The target was Protease I.

Target sequence: MTVRVAVLAADGTEEIELTSPVAVLRVAGAEVTIISLQKGEFQAVKGDIYPSNRITAERAVADSSPADYDALLLPGGVFSPDKLRMDPVAVDFIRDLATAGKPVATICHGSQSLIEAGVLQGRRGTSWPAIRTDLANAGATWVDEAVVIDGNLLFSRSPDDLDAFNPAIVKHFGLAG

Starting minibinder sequence: SSFPQLAETVQERLEETENPEVMELVEAFRKFFRKFLAKYIDVDDPKEFLSLFKESFEEFLEEQGIEDEEEFLEKLKQ

Folding the sequences together gives this model.
């Protein structure tokens, strides 16, 4: 059984927070689909503000069904989650996967989309530190750890956590073994 | 190199290669990688985890008849 992973990101995603876990997931045997607001290229960044490589989205979220995926990855970057949370179709896609109990992993600012999806009440999580108060206002308990797992939700803080994040998502998505 | 960097290189060859010998090496690495994760996924310390990966990867290279990481990466480029 091949695990089908959706990766949802938009312009302004922090490149390494997408490319590093995608590479690890694909090598571990996952079928990874990169999804954005539109099919085609979008702009990644380095250090939140410096344009880096362009990434190709294989599908638009409007053409994507939550039923086709077993797990969700939400990379960070400042601008990407900011754009995603304004798109009702993207928010519904995220909410549907999370409320179905499917594994969701997010890093850095990526949890802003989970705030908008309304799935954080009573959860333990983490994020880029600057949005700690935002998670708390959404009903979460913010924890300063490299990886925080609460049920189907997995969180990390920044690229410095990738060495812990990457093996954790392989396990969380059911790819270890 | 760290295992994320190795994974990125292997992924590139998964997507690009038509060379059967490279495809076989990629599949051997993927099998090694999944077994490594199954054995060590519960190691909480990232530095210990990476150290275990390096040791296990050296064993994998020996099993493949490959001398070191540099030769592994070179074979992937063929």
């Amino acid at each position: 059984m091949t695990v089908r992973v959706a990766v949802l990101a938009a312009d302004g995603t922090e490149e390494i927070e997408l490319t590093s876990p995608v590479a690890v997931l694909r090598v571990a045997g996952a079928e990874v689909t990169i999804i954005s607001l539109q099919k085609g290229e979008f702009q990644a960044v380095k250090g939140d503000i410096y344009p880096s490589n362009r990434i190709t989205a294989e599908r638009a979220v409007a053409d994507s069904s939550p039923a086709d995926y077993d797990a969700l990855l939400l990379p960070g970057g400042v601008f990407s989650p900011d754009k995603l949370r304004m798109d009702p179709v993207a928010v519904d896609f995220i909410r549907d996967l999370a409320t179905a109990g499917k594994p969701v992993a997010t890093i850095c600012h990526g949890s802003q989309s989970l705030i908008e999806a309304g799935v954080l009440q009573g959860r333990r999580g983490t994020s880029w530190p600057a949005i700690r108060t935002d998670l708390a206002n959404a009903g979460a308990t913010w924890v300063d750890e490299a990886v925080v797992i609460d049920g189907n939700l997995l969180f990390s803080r920044s690229p410095d956590d990738l060495d812990a994040f990457n093996p954790a998502i392989v396990k969380h998505f059911g790819l270890a073994g | 190199s760290s295992f994320p960097q190795l994974a990125e290189t292997v992924q590139e060859r998964l997507e690009e290669t038509e060379n059967p010998e490279v495809m076989e090496l990629v599949e051997a690495f993927r099998k090694f990688f999944r077994k490594f994760l199954a054995k060590y996924i519960d190691v909480d310390d990232p530095k210990e985890f990476l150290s275990l990966f390096k040791e296990s990867f050296e064993e994998f290279l020996e099993e493949q008849g490959i001398e070191d990481e540099e030769e592994f990466l070179e074979k992937l480029k063929q």

Every structure and binding outcome here was predicted from a model of the interface, and none was measured.

We began with L14M, in the binder's first helix, where leucine only grazed the target's R26. Predicted binding improved. Methionine lay against R26, probably because its longer, flexible side chain could reach the arginine's hydrocarbon stem. This mutant became the parent sequence.

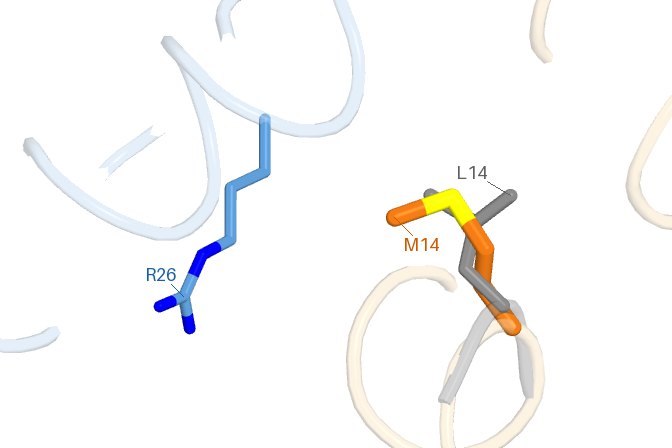
L14M near target R26, with the old side chain gray, the new one orange and target residues blue. The close-ups each come from a single predicted structure, whose polar contacts are dashed; the text counts only contacts that most of the models share.

Next came R34K, in the second helix. The arginine rested on target A28 and hydrogen-bonded to its backbone. Computed binding was about the same, and the parent stayed. Lysine only brushed target V27, A28 and G29, suggesting that the hydrogen bond had contributed little.

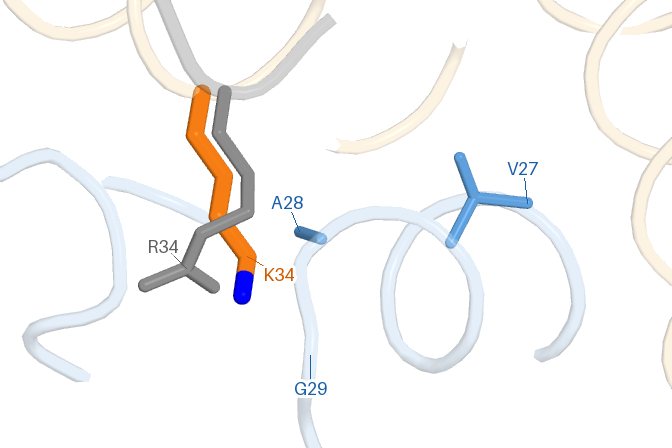
R34K beside target V27, A28 and G29.

Q11I replaced a first-helix glutamine that touched target A23 and R26 and hydrogen-bonded to the latter. The mutant underperformed in silico and was dropped. Isoleucine kept both neighbors and reached target V27, but could form no side-chain hydrogen bond. Binder V10 also lost target V27, and M14 lost R26. A branched, nonpolar group seemed to suit this spot poorly.

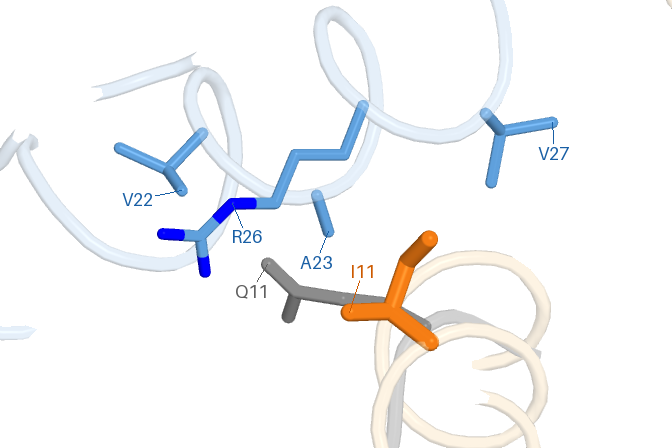
Q11I with target V22, A23, R26 and V27.

F33Y added a hydroxyl to a second-helix ring that sat on target V24, V27 and A28. Predicted binding was essentially unchanged, so phenylalanine remained. Tyrosine retained only A28, and binder R34 slipped off that residue. The thinner contacts did not explain why binding held up in the model.

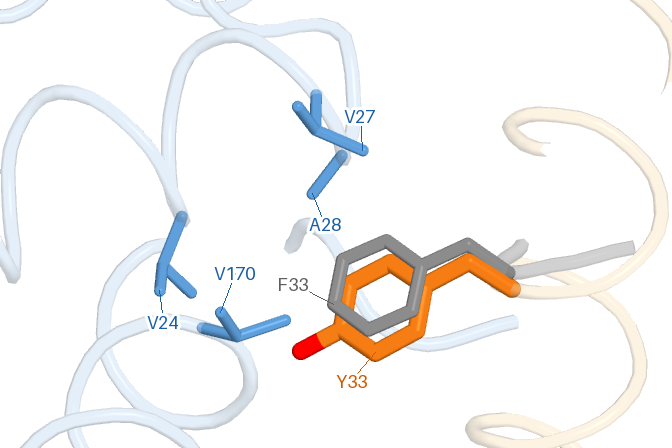
F33Y with target V24, V27, A28 and V170.

F33M put a flexible chain in place of that same ring over V24, V27 and A28. Computed binding fell sharply, and the substitution was discarded. The model could not place this binder reliably, leaving no contacts to interpret. Since tyrosine had been tolerated, the site probably needed a broad aromatic ring, beyond simple hydrophobicity.

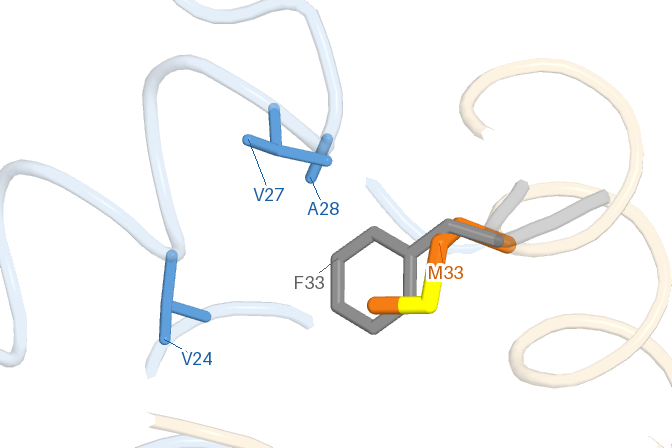
F33M with target V24, V27 and A28.

With Q11E we returned to the glutamine that touched target A23 and hydrogen-bonded to R26. The mutant performed on a par with the parent in silico and was not adopted. Glutamate kept both neighbors and formed a salt bridge with R26. Taken with the isoleucine result, this suggested that a polar partner for R26 mattered, whether charged or neutral.

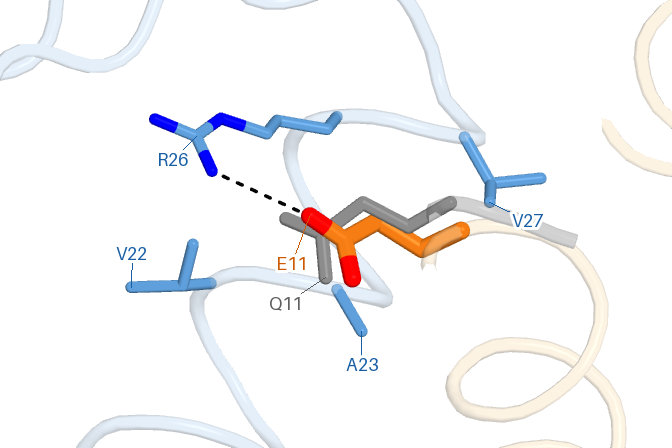
Q11E with target V22, A23, R26 and V27.

S1K changed the binder's N-terminal serine, which had no lasting contact with the target. Predicted binding held level, and serine stayed. Lysine found no steady partner either, so its charge presumably faced solvent.

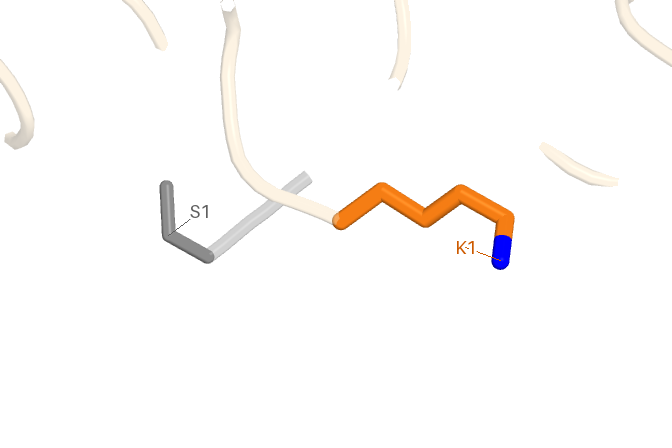
S1K, with the old binder laid onto the new pose and no target residue close enough to draw.

In the third helix, L50H replaced a leucine that leaned on target D163. Computed binding went up by a large margin. Histidine kept that contact and added a hydrogen bond to the D163 backbone, while binder I41 gained contact with target V170. A ring able to hydrogen-bond likely suited this polar spot better than pure hydrocarbon. The mutant became the parent sequence, now carrying M14 and H50.

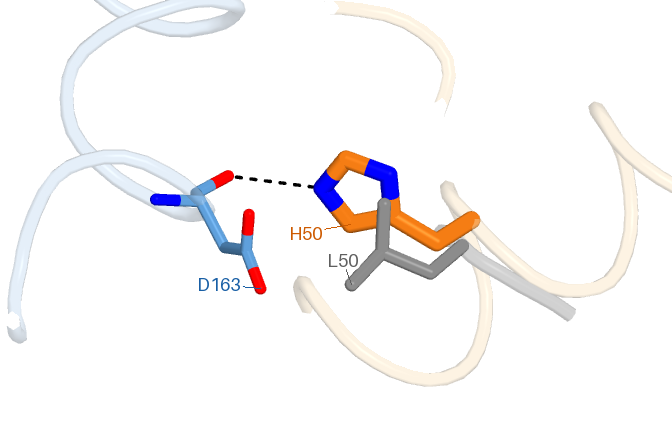
L50H beside target D163.

A7P altered a small first-helix residue nestled against target A23 and V24. Predicted binding was greatly reduced, and alanine was retained. Proline touched V24 and V27 instead, and although binder F33 gained contact with V24, binder E8 lost target S20. Proline lacks the backbone NH that a helix uses for hydrogen bonding, so it may have distorted this closely fitted stretch.

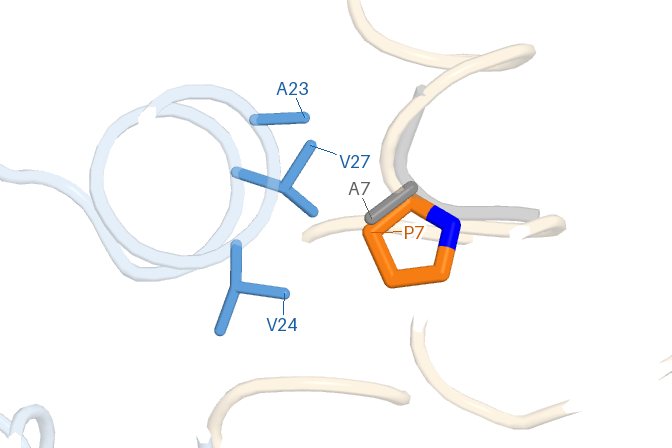
A7P with target A23, V24 and V27.

R34F swapped the arginine resting on target A28 for an aromatic residue. This mutant underperformed the parent in silico and was set aside. The ring found no stable contact. Binder M14 gained target V27, but E8 lost target S20, and R30 lost its hydrogen bond to the backbone of target R26. As lysine had been tolerated, this apparently exposed position seemed to prefer a flexible, charged side chain.

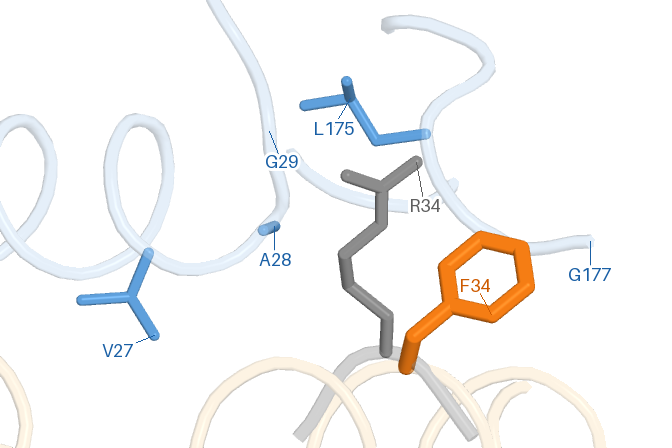
R34F with target V27, A28, G29, L175 and G177.

F3Y modified a first-helix phenylalanine that lay on target V24. Computed binding went down, so the parent stood. Tyrosine merely skimmed target V24, D163, N166 and P167. Binder F33 gained contact with V24, but H50 lost its hydrogen bond to D163. The hydroxyl may have unseated the ring and disturbed the histidine's anchorage.

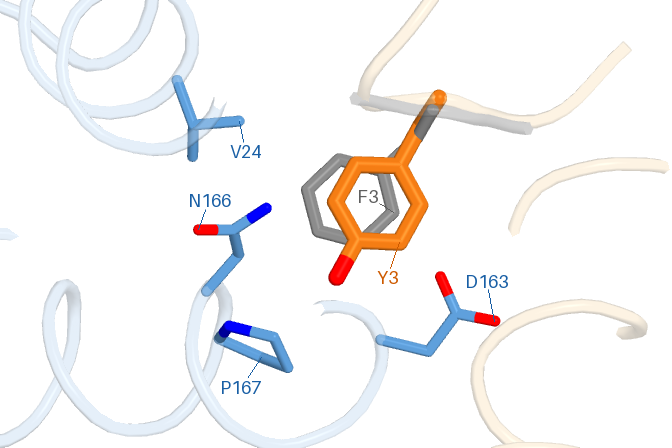
F3Y with target V24, D163, N166 and P167.

One residue along, P4L replaced a proline that made only glancing contact with target S20, V24, D163 and N166. The mutant outperformed the parent in silico. Leucine settled against target L162, D163 and N166, and binder S1 gained a hydrogen bond to D163, though A7 lost target A23. The larger side chain probably filled space that proline had left open. L4 joined M14 and H50 in the parent sequence.

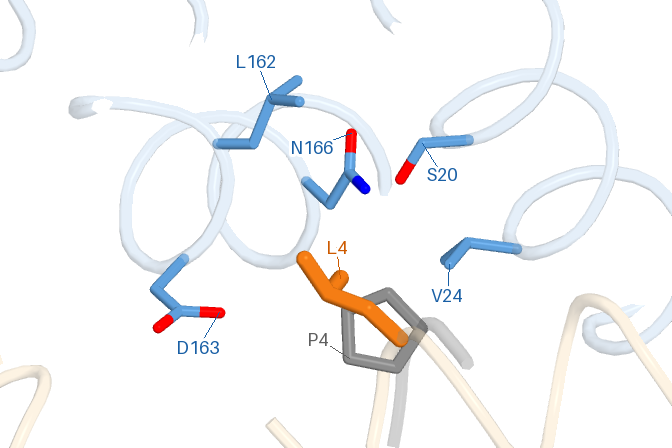
P4L with target S20, V24, L162, D163 and N166.

I41K changed a binder loop residue that touched target P167, V170, K171 and A176. Predicted binding barely moved, and isoleucine was kept. Lysine gave up that packing, but its backbone hydrogen-bonded to K171, with which binder D44 also formed a salt bridge. The polar gains may have offset the nonpolar losses.

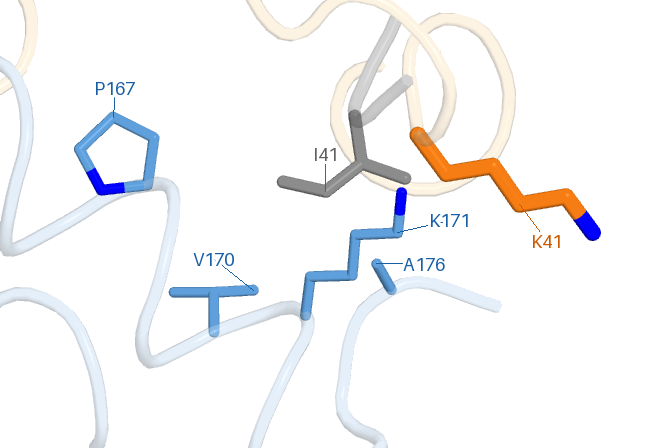
I41K with target P167, V170, K171 and A176.

S51A, in the third helix, replaced a serine with no persistent target contact. Computed binding stayed about where it was, as did the parent. Alanine also made no steady contact, so the position apparently lay outside the interface.

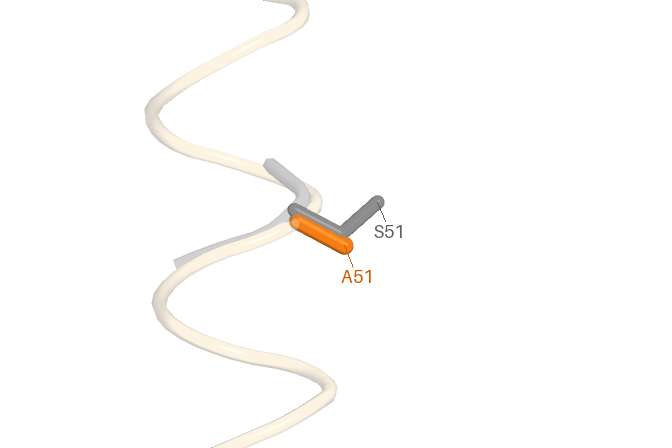
S51A, with no target residue close enough to draw.

R34K was then tried in the updated parent, where the arginine still rested on target A28. Predicted binding was again about unchanged, and arginine remained. This time lysine sat against A28, which binder L37 also reached. The two basic residues appeared interchangeable here.

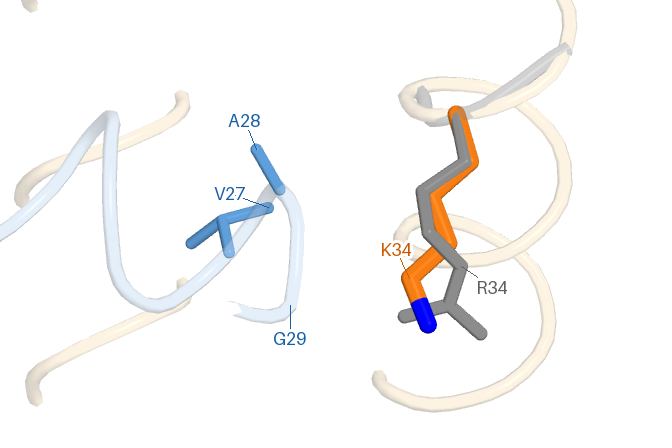
R34K in the updated parent, beside target V27, A28 and G29.

The best design overall carried P4L, L14M and L50H. Its predicted binding was far better than that of the starting design, and its interface was modelled with confidence.

Final sequence: SSFLQLAETVQERMEETENPEVMELVEAFRKFFRKFLAKYIDVDDPKEFHSLFKESFEEFLEEQGIEDEEEFLEKLKQ

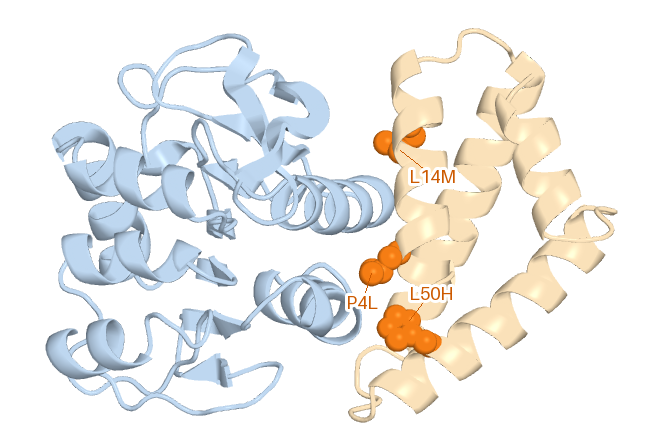
The final complex, with the target pale blue, the binder pale orange and the side chains that differ from the start as orange spheres.

So what did this target want? The predictions favored nonpolar cover for its V24, V27 and A28, with an aromatic ring at binder position 33, phenylalanine at 3 and a small alanine at 7. Methionine at 14 helped, and ended up against V27. Target R26 was best met by glutamine or glutamate at 11, alongside the untested salt bridge from binder E15 and backbone hydrogen bonds from R30.

Around target D163, the predictions favored leucine at 4 and, most strongly, a hydrogen-bonding histidine at 50. Binder L37, I41, D42 and F49 covered the target's P167 to K171 stretch. Positions 34 and 41 accepted lysine, and the substitutions at 1 and 51 made little difference when tried.

What the predictions disfavored most was proline at 7 and trading the ring at 33 for methionine, followed by isoleucine at 11, phenylalanine at 34 and tyrosine at 3.